Mutating a minibinder against a DUF3077 domain-containing protein

The target is a DUF3077 domain-containing protein, possibly just one domain of it. The site combines beta strands carrying both hydrophobic and polar side chains with a neighbouring helix. A 64-residue minibinder meets this surface mainly through its second helix.

Target sequence: MSRNLCLTRQCLGLVTRIECSVRPLAGDNGMWTLLFAAGMAGEQPSAIKSQGPFCGPVLAESILDSIVESLTTHGYQLADDPQIWCLHLQAQLRQMNGDRGRSGGDFQFHPEH

Starting binder: MSEKEKLKKEYQEKLEEFKEIFKKKGLSPDNPKEIDAEDYELYRKYFAELADFKLFLVTFKYSN

In silico complex, binder last:
């Protein structure tokens, strides 16, 4: 089950933003990934990062919870803001799926590729 | 030195470059009392780099 979070940190009107997603990897193999985008609110993300693969959504969610807790110790707070960098995170996911999906003979079908 | 430790040092060096700029201008990077219009872009770039570094730090042990 996919999940999205947004965290923000504010200083005198400047807002930095970290978006987090839990996504399954292609192949229906029970593998999951965490995706992150960071940057200034209202701009393109300055960083895109992934973690994984993880066996199952429960492990991925647990690791995400630990990362979120760590971010709050660095001054970030969970926000109700809608996700604004979903296309950047989806592009990262497609890259991860493409990197893992190559096989001998080089024939593959990647609808999101 | 591991690839991840090299990347950590690169982040730290970039942040130190910002801190030297702040020092030369007499500005506080972490606790500004106000941000004047001419300094806004400097703080914006610094806070973006700081966010990238914080994300790197909290994900460090889960990275390849």
């Amino acid at each position: 089950m996919s999940r999205n979070l947004c965290l923000t940190r504010q200083c005198l009107g400047l807002v930095t933003r970290i978006e987090c997603s839990v996504r399954p990897l292609a192949g229906d193999n029970g593998m999951w990934t965490l995706l992150f985008a960071a940057g200034m609110a209202g701009e393109q993300p300055s960083a895109i990062k992934s973690q994984g693969p993880f066996c199952g959504p429960v492990l991925a969610e647990s690791i995400l919870d630990s990362i979120v807790e760590s971010l709050t110790t660095h001054g970030y707070q969970l926000a109700d803001d809608p996700q604004i960098w979903c296309l950047h995170l989806q592009a990262q996911l497609r890259q991860m799926n493409g990197d893992r999906g190559r096989s001998g003979g080089d024939f593959q079908f990647h609808p999101e590729h | 030195m591991s690839e991840k430790e090299k990347l950590k040092k690169e982040y730290q060096e970039k942040l130190e470059e910002f801190k030297e700029i702040f020092k030369k201008k007499g500005l506080s990077p972490d606790n500004p009392k106000e941000i004047d219009a001419e300094d806004y872009e400097l703080y914006r770039k610094y806070f973006a780099e700081l966010a990238d570094f914080k994300l790197f730090l909290v994900t460090f042990k889960y990275s390849n």

All structures and binding changes here are computed by a model, not measured. Each round mutates the baseline, the best binder so far, and is compared with it.

1. Q: What do N31S and V58A do together? A: They are predicted to stabilize the complex. The smaller Ala58 keeps target Leu71 but releases Ser70, while Ser31, in the binder's loop, grazes target Leu12. Binder Tyr62 gains a hydrogen bond to target Ser66, so the helix may settle differently, although neither mutation is tested alone. Both enter the baseline.

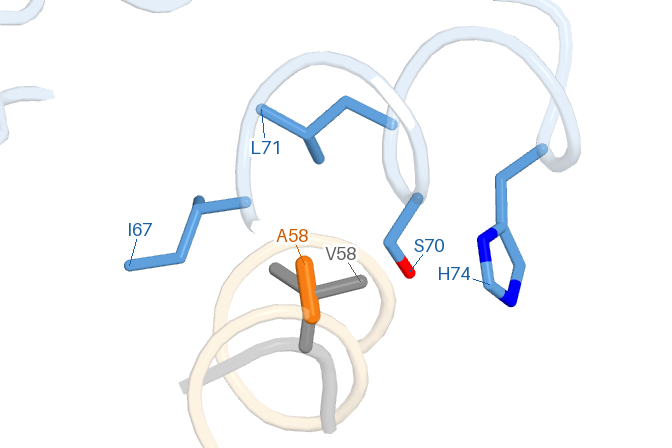
V58A beside target Ser70 and Leu71, with the old side chain gray, the new one orange and target residues blue. Each close-up shows one of several predicted models, with close polar atoms joined by dashes; the discussion ignores those that don't recur across predictions.

2. Q: How do R44W, A51E, L55I and Y62Q fare? A: Expected affinity drops sharply. The model cannot place this variant reliably, leaving its contacts unknown. Plausible costs include removing Arg44's salt bridge to target Glu43 and Tyr62's ring from target Ile63 and Ile67.

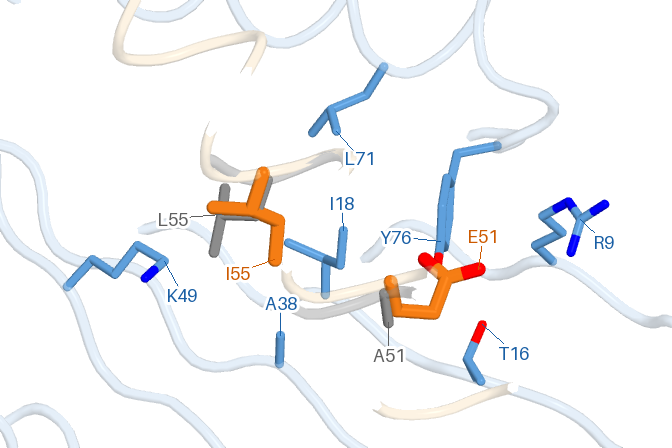
L55I and A51E laid onto the earlier pose, near target Thr16, Ile18 and Lys49.

3. Q: What about F56L with Y62R? A: Binding becomes far less likely, by the model, and no dependable pose emerges. Phe56 only skims target Lys49, so the likelier problem is replacing Tyr62 with a charged side chain beside the target's hydrophobic Ile63 and Ile67.

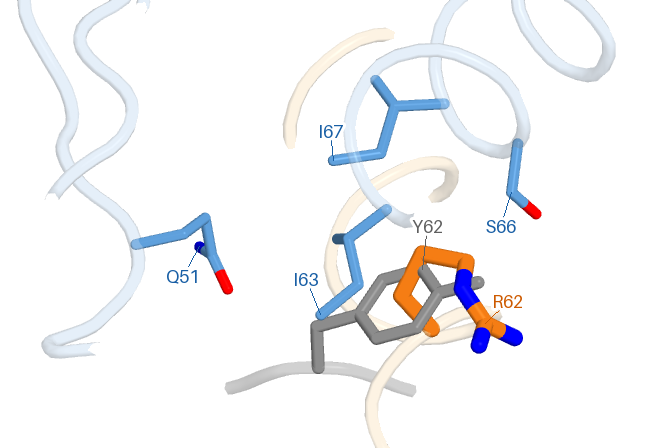
Y62R laid onto the earlier pose, near target Ile63, Ser66 and Ile67.

4. Q: What does P32Q do in the loop? A: It is expected to enhance affinity, and it joins the baseline. Proline and glutamine both rest against target Leu12, so contacts do not explain the gain. Removing proline's backbone constraint may let the loop relax.

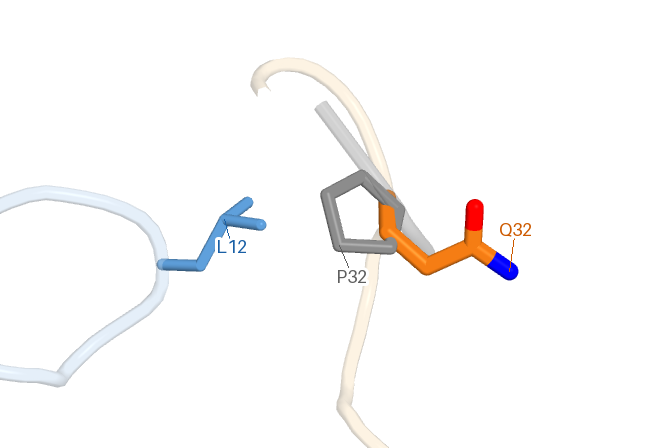
P32Q beside target Leu12.

5. Q: What follows from Q32P and A58V? A: These reversions are predicted to destabilize the complex greatly. Pro32 still meets target Leu12, and Val58 adds target Ile67 and Ser70, but binder Asp52 loses its salt bridge to target Lys49. Valine's bulk may shift the helix, compounding the return of proline.

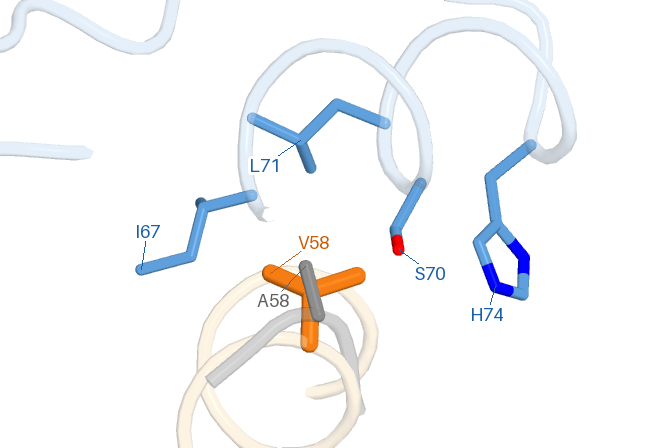
A58V among target Ile67, Ser70 and Leu71.

6. Q: How do E34A, A48I, A51N and K54H affect binding? A: The model makes it more likely, and all four carry forward. Where Ala51 meets only target Thr16, Asn51 also reaches Ile18 and hydrogen-bonds to the target's Arg17 backbone and Tyr76. His54 bonds to that tyrosine too, and probably eases lysine's repulsion with target Arg9. Ile48 settles against target Met40, while Ala34 has no lasting contact. The credit cannot be divided.

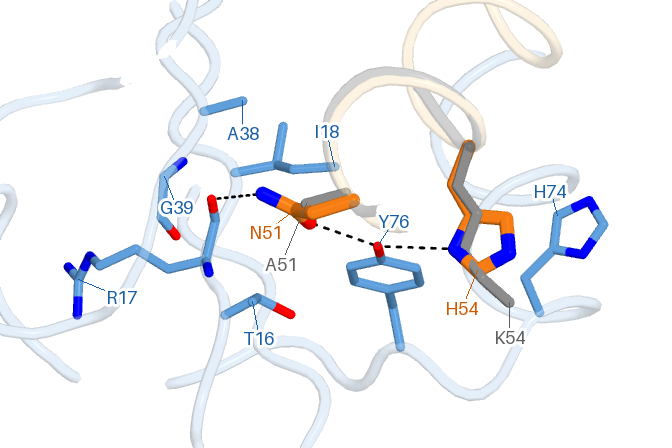
K54H and A51N near target Thr16, Arg17, His74 and Tyr76.

7. Q: What happens with D30E, R44N, F47W and K61R? A: A large reduction in affinity is expected. Asn44 loses the salt bridge to target Glu43, Trp47 leaves target Leu12, and binder Ile35 comes off target Leu12 and Leu14. The larger ring may disturb this hydrophobic cluster. Positions 30 and 61 have little contact either way.

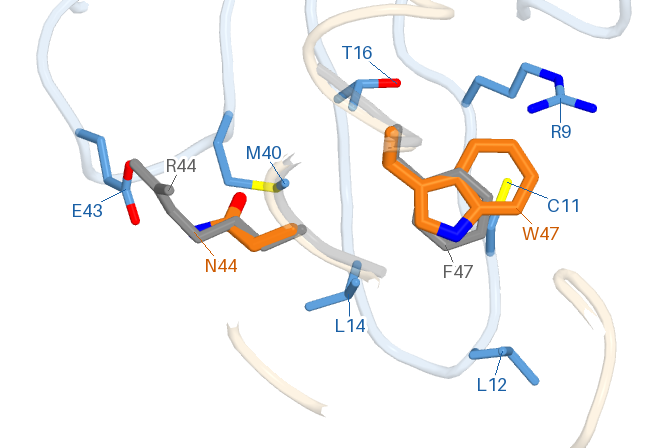
F47W and R44N near target Leu12, Leu14 and Glu43.

8. Q: Does E20R make a difference? A: Predicted affinity is essentially unchanged, so the baseline stays. Neither side chain at this first-helix position holds a target contact. Binder Asn51 stops packing against target Tyr76, apparently at little cost.

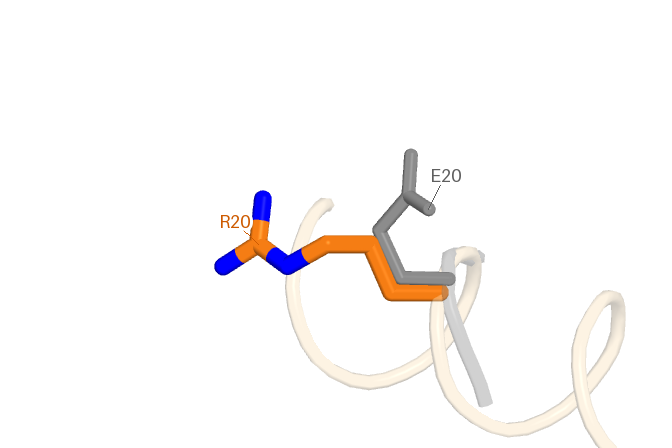
E20R, with no target residue close enough to draw.

9. Q: And K14I, on the same helix? A: It is predicted to destabilize the complex. Neither residue engages the target, and the only lost contact is the one that goes harmlessly in round 8, so the interface offers no explanation.

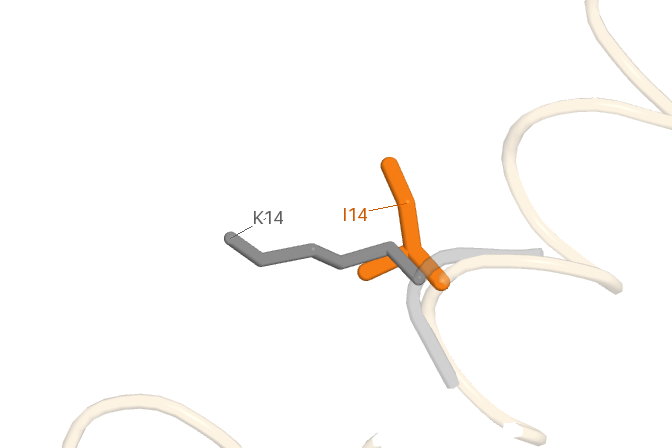
K14I, with no target residue within drawing range.

10. Q: What comes of I48W and N51T? A: The variant is much less likely to bind, by the model. Trp48 trades target Met40 for Ser46. Thr51 hydrogen-bonds to target Thr16 and Tyr76 but misses the Arg17 backbone, perhaps because its hydroxyl lacks the reach of asparagine's amide. Either mutation could be responsible.

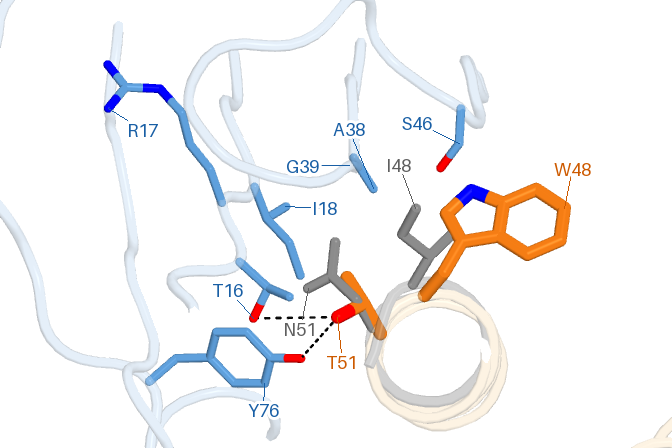
N51T and I48W near target Thr16, Arg17, Ser46 and Tyr76.

11. Q: How does the binder take R44K, F47I, A58L and T59A? A: Strong destabilization is predicted, with no trustworthy pose. The mutations remove Phe47's ring from target Cys11, Leu12 and Leu14, shorten Thr59 beside target Phe36, and enlarge Ala58 beside target Leu71. A mixture of gaps and crowding is plausible.

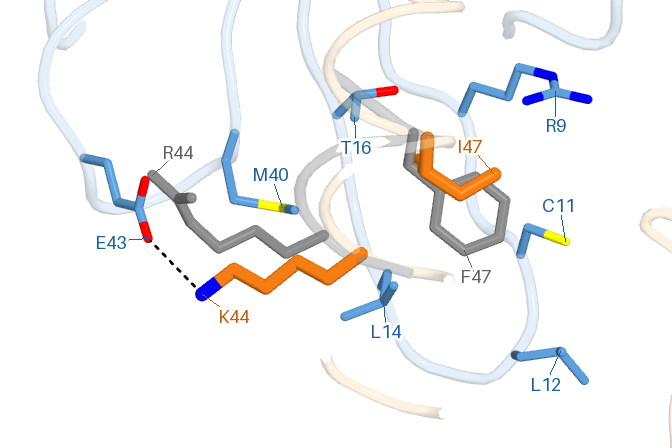
F47I and R44K with target Cys11, Leu14 and Glu43.

12. Q: What do S31G and Y43A bring? A: They are expected to reduce affinity. Tyr43 lies against target Leu12, whereas Ala43 merely brushes target Leu14, probably leaving the hydrophobic patch less covered. Gly31 stays at the fringe and may loosen the loop.

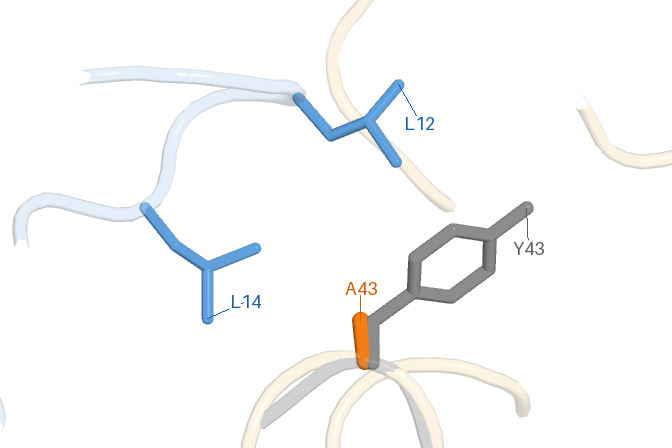
Y43A near target Leu12 and Leu14.

13. Q: What is the effect of N51G and S63G? A: Modelled binding becomes less likely. Gly51 cannot make asparagine's side-chain bonds to target Arg17 and Tyr76, and binder His54 also loses its bond to that tyrosine. Position 63 is marginal before and after, which points to the lost polar network as the likelier cause.

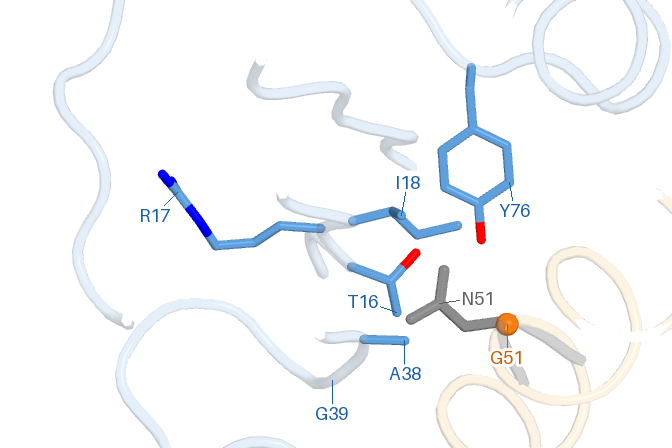
N51G near target Arg17, Ile18 and Tyr76.

14. Q: What does D52E change? A: The complex is predicted to be about as stable, and the baseline keeps aspartate. The longer glutamate preserves the charge and the hydrogen bond to target Ser46. Its added contact with target Ala47 brings no evident benefit.

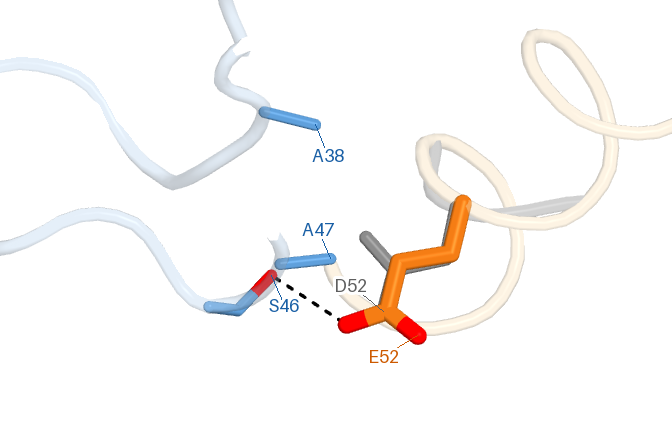
D52E beside target Ser46 and Ala47.

15. Q: How does K61P fare? A: Expected affinity holds level, and the mutation is not kept. Lys61 hardly reaches target Ser66, and proline makes no steady contact, though binder Tyr62 loses its bond to that serine. Proline usually disrupts helices but may be tolerated this near the end.

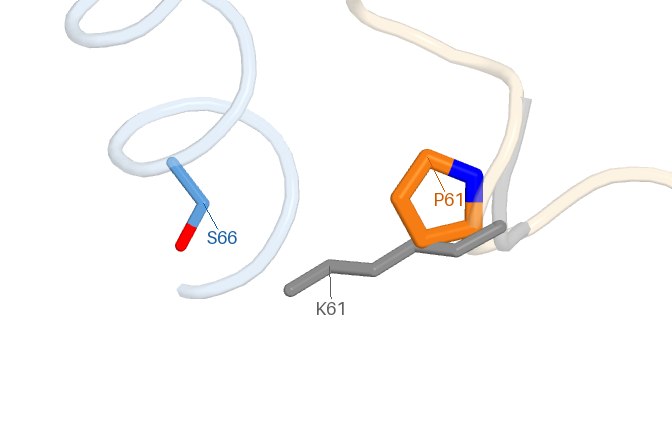
K61P near target Ser66.

16. Q: What about H54E? A: It is expected to reduce affinity. Glu54 gains a salt bridge to target Arg9 but gives up the hydrogen bond to target Tyr76. Binder Ile35 and Ala58 also part from target Leu14 and Ile67, respectively. The new charge pair seemingly cannot repay those losses.

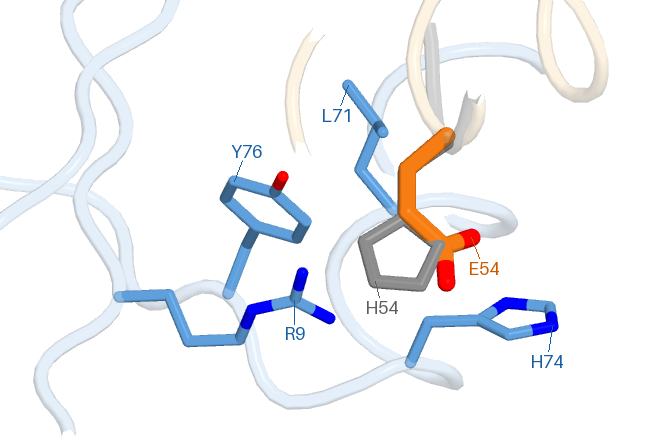
H54E among target Arg9, His74 and Tyr76.

17. Q: Where do Y11F, D30N, F47L and N51V lead? A: The model predicts a far less stable complex. Val51 keeps asparagine's packing partners but loses its hydrogen bonds, and Leu47 no longer reaches target Leu12. Contacts at positions 11 and 30 are unchanged, so suspicion falls on the other two mutations.

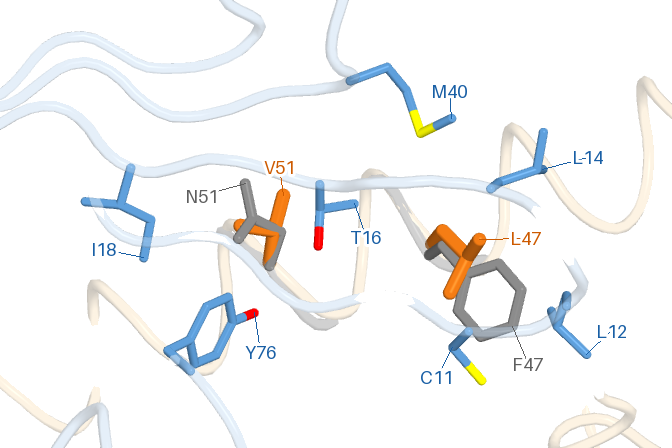
N51V and F47L near target Leu12, Leu14, Thr16 and Tyr76.

18. Q: What results from F47Y, I48K, N51A and H54R? A: Computed affinity falls. Tyr47 retains phenylalanine's partners, and Lys48 adds a salt bridge to target Glu43. However, Ala51 and Arg54 lose the hydrogen bonds to target Arg17 and Tyr76, which may outweigh that addition.

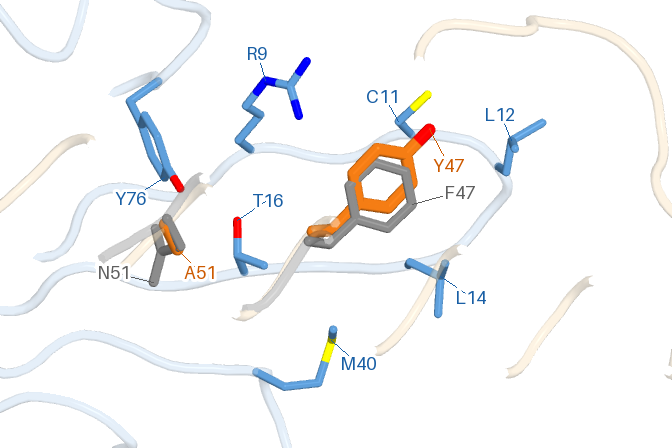
F47Y and N51A near target Cys11, Leu14, Thr16 and Tyr76.

19. Q: What do Q32V and Y40I do? A: They are predicted to destabilize the complex. Val32 sits more firmly against target Leu12, but Ile40 loses tyrosine's contact with target Leu14, and binder Ile35 leaves both leucines. The net effect is probably poorer coverage of that patch.

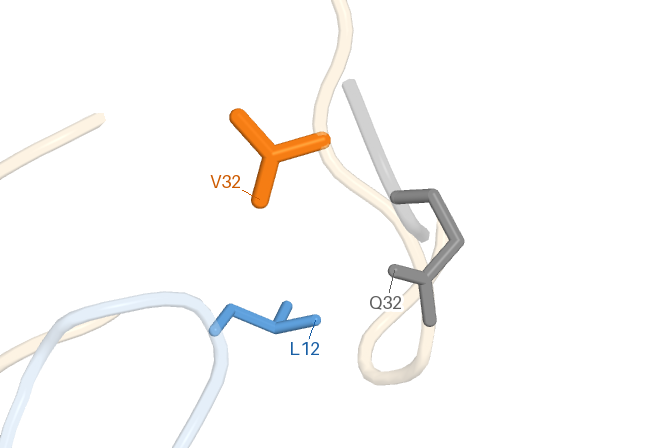
Q32V beside target Leu12, with the old binder laid onto the new pose.

The best design overall comes from round 6 and carries N31S, P32Q, E34A, A48I, A51N, K54H and V58A. It is predicted to form a far more stable complex than the starting binder, and its interface is modelled with confidence.

Final binder: MSEKEKLKKEYQEKLEEFKEIFKKKGLSPDSQKAIDAEDYELYRKYFIELNDFHLFLATFKYSN

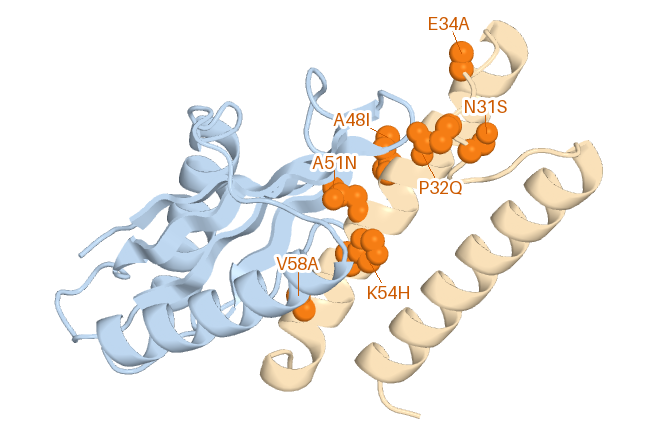
The final complex, with the target pale blue, the binder pale orange and side chains that differ from the start as orange spheres.

What does this target want? The predictions favor hydrophobic cover on both sides of a polar centre. On one side, binder Ile35, Tyr40, Tyr43 and Phe47 cover the target's Cys11, Leu12 and Leu14. On the other, binder Leu55, Thr59, a small Ala58 and an aromatic Tyr62 span target Ile18, Phe36, Ile63, Ile67 and Leu71.

In the centre, the model prefers hydrogen-bonding side chains: Asn51 for the target's Arg17 backbone, and both Asn51 and His54 for target Tyr76. Alongside, binder Arg44 pairs with target Glu43, binder Ile48 covers target Met40, and either acidic residue at position 52 serves target Ser46.

The predictions argue against proline at binder position 32, glutamate at 54 and isoleucine at 14. They also discourage replacing Asn51, Arg44 or the interface aromatics, or enlarging Ala58, although that evidence comes from combined mutations. An extra salt bridge appears to be a poor trade when it costs the central hydrogen bonds.